# Mutating a minibinder against an NADH:ubiquinone oxidoreductase subunit

The target was a bacterial NADH:ubiquinone oxidoreductase 30kDa subunit domain-containing protein.

Target sequence: MTINPQINIKEVTLDNVVEEIKNFYDENSWHYITVNATDLGGKLQIDWLFSKYKDKNIIQIFRIPEVNYDAKIPSIVGMIPSAWLSEWELADLFGLDVENAATGVFIAPDAPKAPLRKDGSWEK

Starting binder: GLFYVYIYQKGKVFIHLSIWKVEAEDPDDDNLYVIKLYYRDKDGDSTKKFYFPLSNDDDEVLDFAQELIDEAKEIVN

The predicted pose of the binder on its target:
């Protein structure tokens, strides 16, 4: 059965997201889930998602409302090692420059690059 | 962590689904899963959906994901 969780959103910036998550994250209270991007047409919204251990109905999101396609996205792997796969998925699917992320993990070599962007880059 | 990935691509049609699993501390409790589903039809129209299954049975979640994939394939073709 799927649920409709209570989603709490804290707006952050590229400059402060790592520090904001660091001040928030307690591995005994929160599970890191994933990072996601949404293409708004020329800009990307980026969300980091956390689940509360004692209440799985609660999802905390740290949201950067808009970043440019060419922005450098910081990594949280230094504080949350398990984040690496979600960061690599983000890099592959959106063509984002994520700190220390490799590409080609989630996309076949002959597939269009950055398939989830709306700028038509995937049409090549 | 990452539990499952599905990718389908044919021309402009694209389906991507990933499932991220949050294991319960107590094995008798349900895990939380987060499904990310993206698909794009032959006209270039895209849809993005999130689902939040609660289950103690990985196969139940995979069956649900397969239903989502099958529905997406009918929509995009």
């Amino acid at each position: 059965m799927t649920i409709n969780p209570q989603i709490n959103i804290k707006e952050v910036t590229l400059d402060n997201v790592v520090e904001e998550i660091k001040n928030f994250y307690d591995e005994n209270s929160w599970h890191y889930i994933t990072v996601n991007a949404t293409d708004l047409g020329g800009k990307l919204q980026i969300d980091w998602l956390f689940s509360k251990y004692k209440d799985k109905n609660i999802i905390q999101i740290f949201r950067i409302p808009e970043v440019n396609y060419d922005a450098k996205i910081p990594s949280i792997v230094g504080m949350i090692p398990s984040a690496w796969l979600s960061e690599w998925e983000l890099a592959d699917l959106f063509g984002l420059d994520v700190e220390n992320a490799a590409t080609g993990v989630f996309i076949a070599p002959d597939a269009p690059k950055a398939p989830l962007r709306k700028d038509g880059s995937w049409e090549k | 962590g990452l539990f499952y990935v599905y990718i389908y691509q044919k021309g402009k049609v694209f389906i991507h689904l990933s499932i991220w699993k949050v294991e319960a501390e107590d094995p008798d409790d349900d895990n939380l899963y987060v499904i990310k589903l993206y698909y794009r039809d032959k006209d270039g129209d895209s849809t993005k959906k999130f689902y939040f299954p609660l289950s103690n049975d990985d196969d139940e979640v995979l069956d649900f994901a397969q239903e989502l994939i099958d529905e997406a394939k009918e929509i995009v073709n």

None of these binders was made or tested, and every structure and outcome is a computed prediction.

1. Mutating binder Lys48 to Ser, in strand 4, raised predicted affinity. The lysine had only grazed target Asn36, Ala37 and Thr38, whereas serine sat against Thr38, suggesting that a short side chain fitted better. Binder Lys36 gained a hydrogen bond to target Asn36, although binder Phe52 lost its backbone bonds to the target's N-terminus. This mutant became the working design.

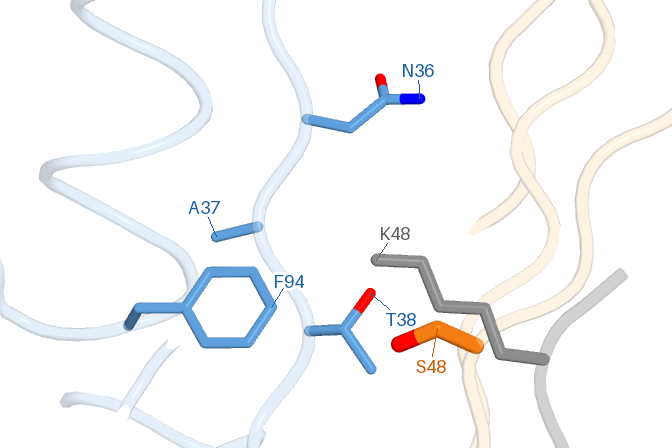
Binder Lys48 to Ser, with the old side chain gray, the new one orange, and target Asn36, Ala37, Thr38 and Phe94 blue. Here and below, any dashes link polar atoms that lie close in one sampled model; the text follows the consensus of the predictions, so the two can differ.

2. With binder Gln9 to Ser and Trp20 to Phe, the mutant ranked far lower. Gln9 had touched target Ala111 and Pro112, while Trp20, in strand 2, had rested against target Thr34, Leu85 and Ser86. The mutant could not be placed reliably on the target. The smaller, wholly nonpolar ring may have suited this partly polar patch poorly, but the mutations were not separated.

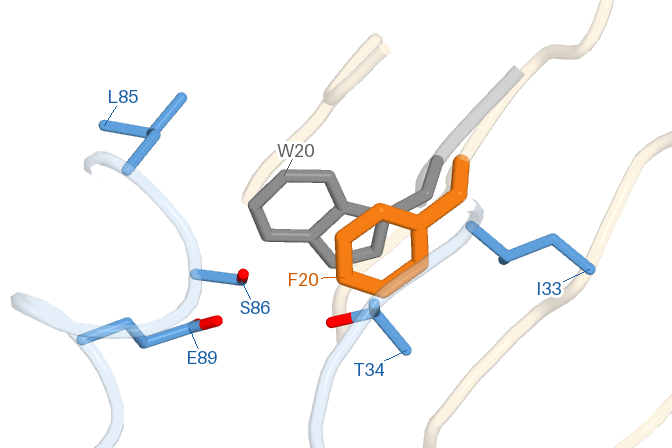
Binder Trp20 to Phe, near target Thr34, Leu85, Ser86 and Glu89.

3. The calculation favored binder Ser46 to Ile together with Pro53 to Tyr, both in strand 4. Isoleucine gave up a hydrogen bond to the backbone of target Leu116 but stayed against Leu116 and Lys118. Tyrosine lay against target Met1 and Thr2, which proline had hardly reached, and binder Phe52 regained its backbone bond to target Ile3. Extra buried surface at either position could explain the gain, and both mutations entered the working design.

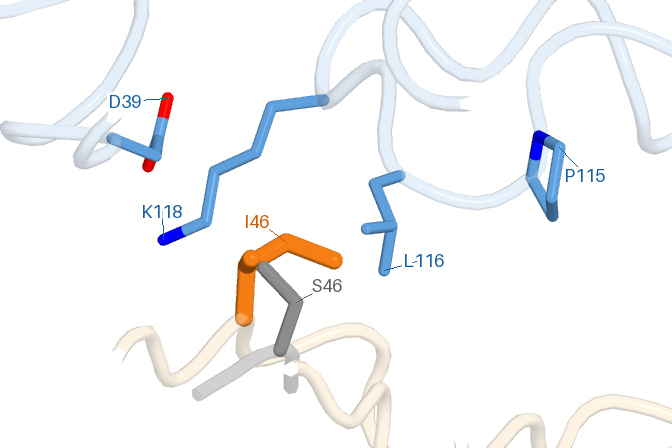
Binder Ser46 to Ile, beside target Asp39, Pro115, Leu116 and Lys118.

4. Changing binder Ser18 to Ala left predicted binding essentially unchanged. This strand 2 position lost its hydrogen bond to target Glu89, while binder Trp20 gained one to target Thr34. The hydroxyl seemed dispensable, perhaps because Glu89 had other partners. The working design kept serine.

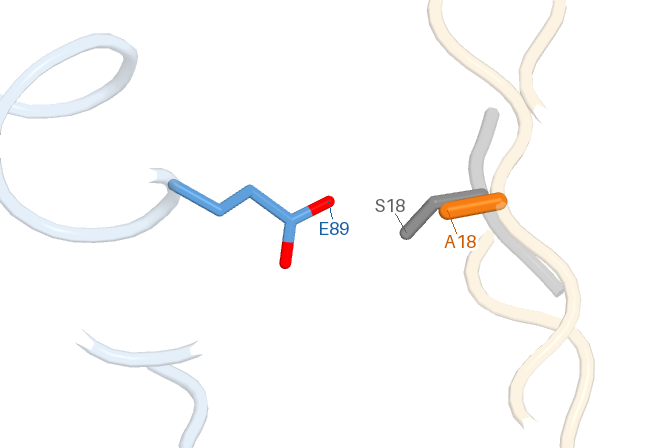
Binder Ser18 to Ala, with target Glu89.

5. Predicted affinity fell sharply with binder Trp20 to Ser and Val34 to Ile. Serine lost the ring's contacts with target Thr34, Leu85 and Ser86. Position 34, in strand 3, still touched target Ile33, though binder Val22 no longer did. Removing the large ring was the likelier cause, but a cost from isoleucine could not be excluded.

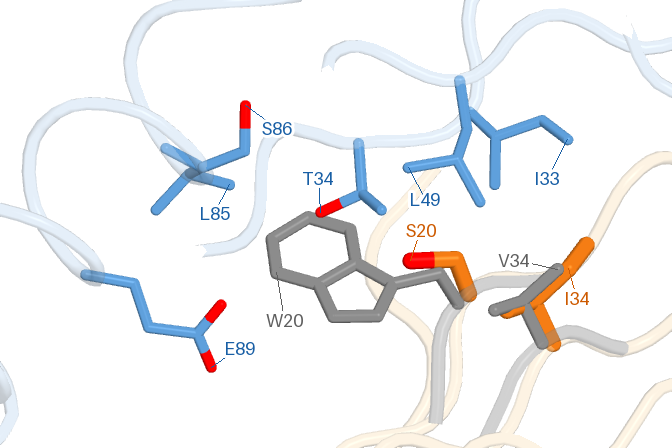
Binder Trp20 to Ser and Val34 to Ile, near target Ile33, Thr34, Leu85 and Ser86.

6. A mutant combining binder Leu2 to Ala and Lys36 to Arg ranked about level with the working design. Alanine, in strand 1, lost contact with target Leu85 and Phe106. Arginine, in strand 3, kept the salt bridge to target Glu89 but dropped lysine's hydrogen bonds to target Thr34 and Val35. New bonds from binder Trp20 and Tyr38 to the target backbone may have compensated. Neither mutation was kept.

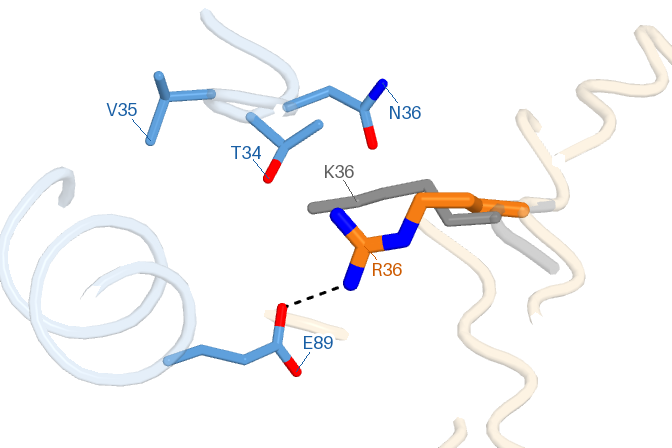
Binder Lys36 to Arg, among target Thr34, Val35, Asn36 and Glu89.

7. Binder Arg40 to Tyr, in strand 3, reduced predicted binding. Both side chains lay against target Trp122, and the only contact lost was between binder His16 and target Glu89. The contacts did not clearly explain the result, though a positive charge may have been useful near target Glu123. Arginine stayed.

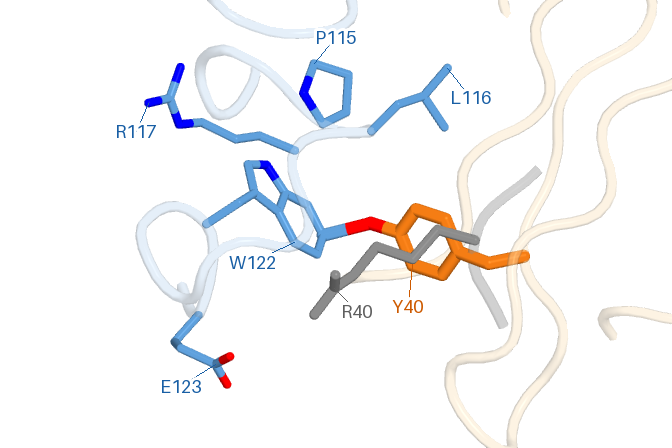
Binder Arg40 to Tyr, near target Pro115, Trp122 and Glu123.

8. The pairing of binder Tyr38 to Ile and Phe52 to Arg was strongly disfavored by the calculation. Tyr38, in strand 3, had hydrogen-bonded to target Asn36 and touched Leu93, Phe94 and Leu116. Phe52, in strand 4, had nestled among target Ile3, Pro5, Ile7, Leu49 and Ile59. No dependable bound arrangement emerged for the mutant. Shortening the first side chain or putting a charge in the second's hydrophobic site could each have been responsible.

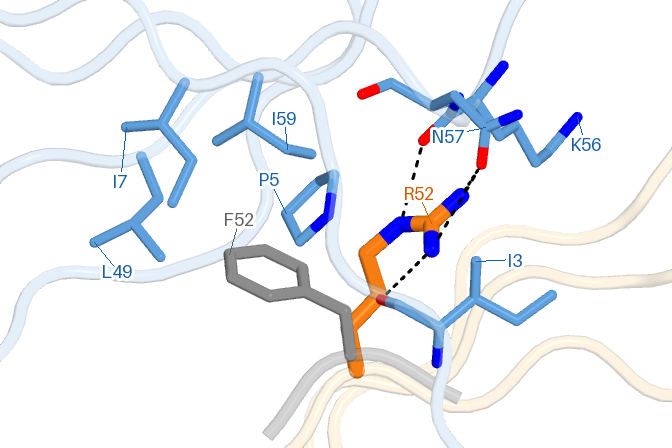
Binder Phe52 to Arg, among target Ile3, Pro5, Ile7, Leu49 and Ile59.

9. Binder Phe50 to Met, in strand 4, improved predicted binding. Methionine touched the same target residues, Asn36 and Leu49, so a nonaromatic chain may simply have fitted more easily. Further along, binder Gly44 gained a backbone hydrogen bond and Asp45 a salt bridge to target Lys118, which lost contact with binder Ile46. The mutation joined the working design.

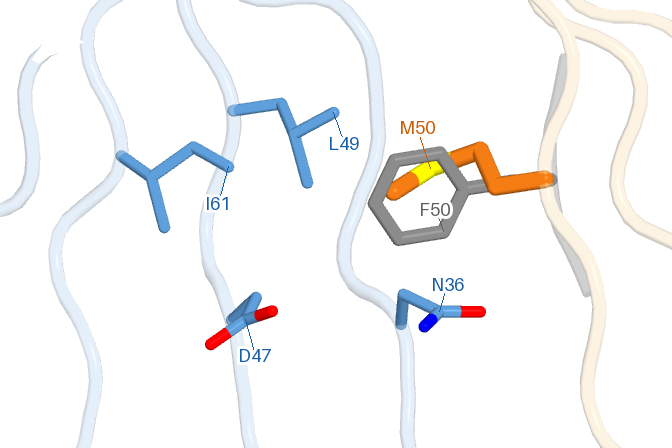
Binder Phe50 to Met, beside target Asn36, Asp47, Leu49 and Ile61.

10. Predicted affinity hardly moved with binder Ile7 to Lys, in strand 1. Isoleucine had only brushed target Phe106, and lysine formed a hydrogen bond to that residue's backbone. Such a bond may gain little when it competes with water. The mutation was left out.

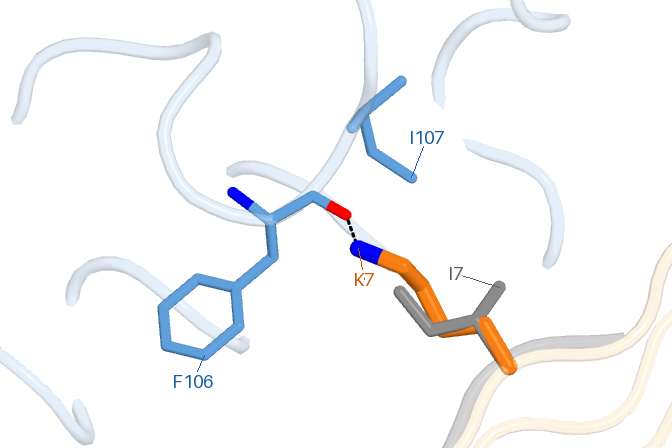
Binder Ile7 to Lys, with target Phe106 and Ile107.

11. The calculation was indifferent to binder Glu25 to Asp with Glu60 to His. In its loop, Asp25 exchanged a hydrogen bond to target Tyr53 for bonds to target His31 and the Lys54 backbone, apparently an even trade. Position 60, in the helix, lost only a marginal contact with target Met1. Both glutamates were retained.

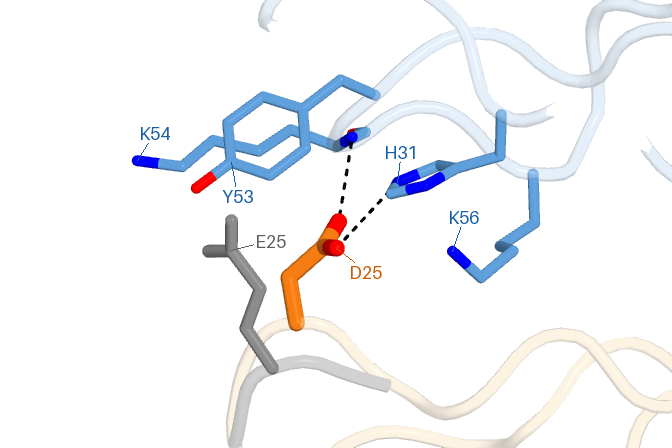
Binder Glu25 to Asp, near target His31, Tyr53, Lys54 and Lys56.

12. Binder His16 to Tyr, combined with Glu25 to Asp, gave about the same predicted binding. In strand 2, tyrosine preserved histidine's hydrogen bond to target Glu89 and its contact with Leu93, though not with Phe106. One polar ring seemingly stood in for another. Asp25 this time made only glancing contacts, and neither mutation was adopted.

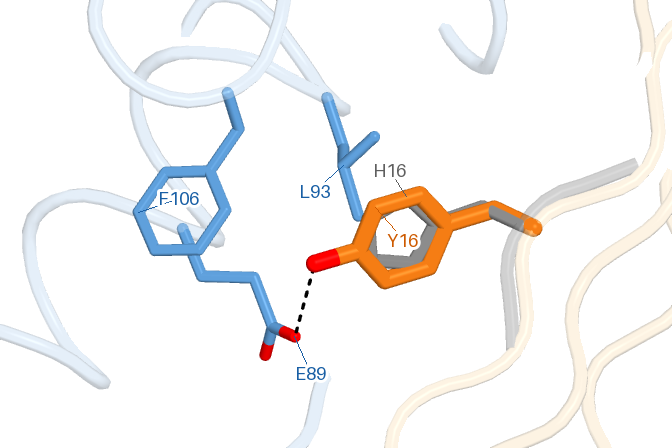
Binder His16 to Tyr, beside target Glu89, Leu93 and Phe106.

13. With binder Met50 to Leu, the ranking held steady. Leucine kept contact with target Asn36 but not Leu49, and binder Tyr38 gained a bond to the backbone of target Ala37. This fitted a preference for an aliphatic side chain rather than a need for sulfur. Methionine remained.

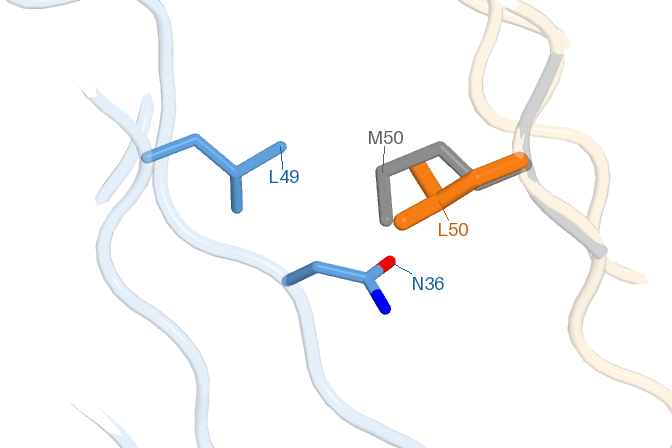
Binder Met50 to Leu, with target Asn36 and Leu49.

14. Binder Lys12 to Thr and Phe14 to Val together made little difference to predicted affinity. Loop position 12 lost a faint contact with target Trp122. Valine, in strand 2, still met target Pro115 and Leu116 but no longer reached Leu93, suggesting that a smaller hydrophobic group sufficed. The working design stayed as it was.

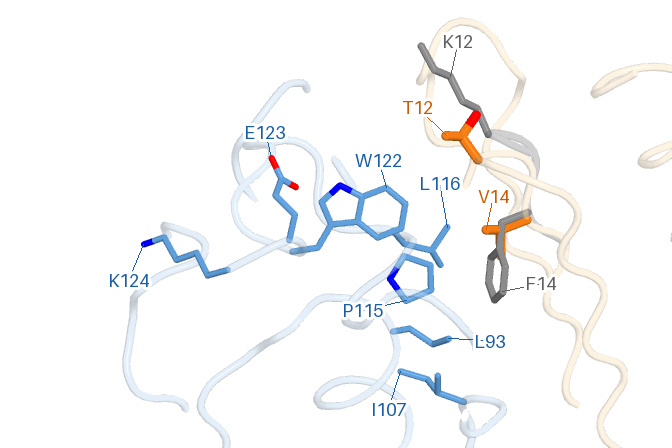
Binder Phe14 to Val and Lys12 to Thr, near target Leu93, Pro115, Leu116 and Trp122.

15. The mutant carrying binder Ile7 to Gly was expected to bind about as well as the working design. Only a slight contact with target Phe106 disappeared, so this side chain probably contributed little. Glycine was not carried forward.

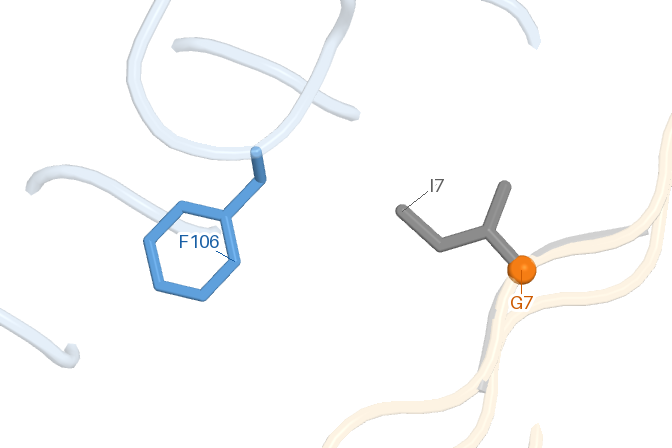
Binder Ile7 to Gly, with target Phe106.

16. Predicted binding was roughly unchanged by binder Gln9 to Pro and Trp20 to Tyr. Position 9 had no lasting target contact before or after. Tyrosine lost tryptophan's hydrogen bond to target Thr34 and its contact with Leu85, but lay against target Ile33, Thr34 and Ser86 and bonded to Glu89. Set beside the phenylalanine and serine mutants, this suggested that position 20 needed a ring able to donate a hydrogen bond, although each comparison included a second mutation. Neither change was kept.

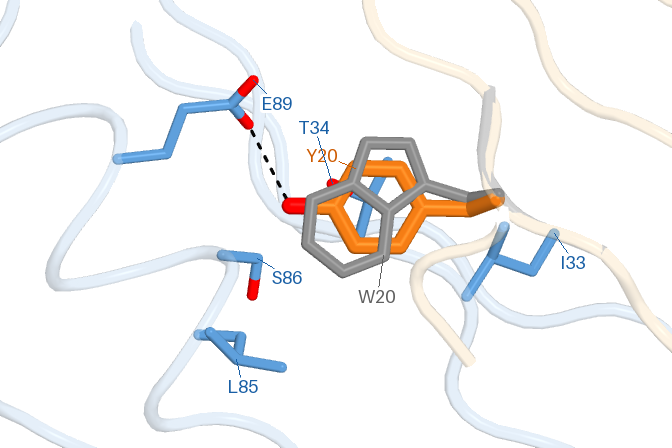
Binder Trp20 to Tyr, among target Ile33, Thr34, Leu85, Ser86 and Glu89.

17. Binder Glu25 to Asp with Asn31 to Asp ranked alongside the working design. Asp25 again traded the bond to target Tyr53 for bonds to target His31 and the Lys54 backbone. Position 31, in strand 3, lost a marginal contact with target Lys56. This edge of the interface appeared tolerant, and the mutant was set aside.

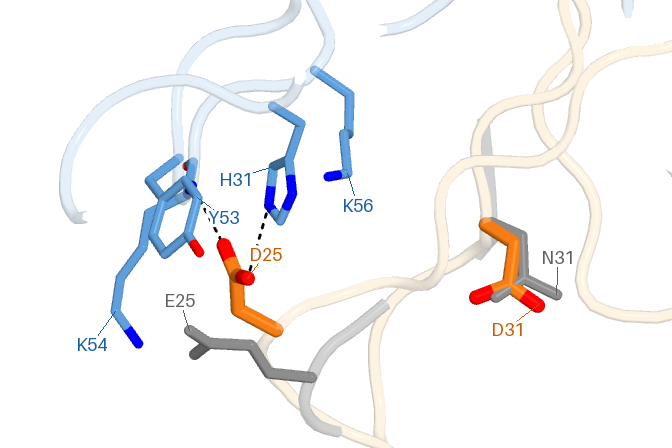
Binder Glu25 to Asp and Asn31 to Asp, near target His31, Tyr53, Lys54 and Lys56.

The best design overall was mutant 9, which carried Ser46 to Ile, Lys48 to Ser, Phe50 to Met and Pro53 to Tyr. It ranked far higher than the starting binder, and its interface was predicted with confidence.

Final binder: GLFYVYIYQKGKVFIHLSIWKVEAEDPDDDNLYVIKLYYRDKDGDITSKMYFYLSNDDDEVLDFAQELIDEAKEIVN

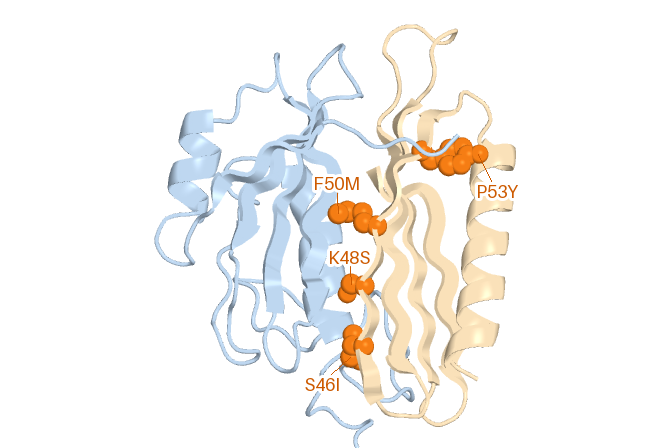
The whole final complex, with the target pale blue, the binder pale orange and the side chains that differ from the start as orange spheres.

The predictions favored a binder whose strand 4 fitted closely along the target, since every retained mutation lay there. That meant a small residue at binder position 48, against target Thr38, and an aliphatic one at 50, beside target Asn36. Binder Ile46 and Tyr53, favored as a pair, met target Leu116 and the target's N-terminus respectively, while binder Phe52 and Leu54 paired their backbones with that terminus.

Aromatic binder residues appeared to carry the modelled interface: tryptophan or tyrosine at 20, Tyr38 against target Leu93, Phe94 and Leu116, and Phe52 in the hydrophobic site around target Ile3 and Leu49. Binder His16, Ser18 and Lys36 supplied hydrogen bonds and a positive charge to target Glu89, and tolerated conservative replacement. Mutations at peripheral binder positions such as 7, 12, 25, 31 and 60 brought no predicted gain.

The calculation disfavored tyrosine in place of binder Arg40. On the evidence of double mutants, it argued most strongly against a small or wholly nonpolar residue at binder position 20, and against giving up the rings at 38 and 52 together.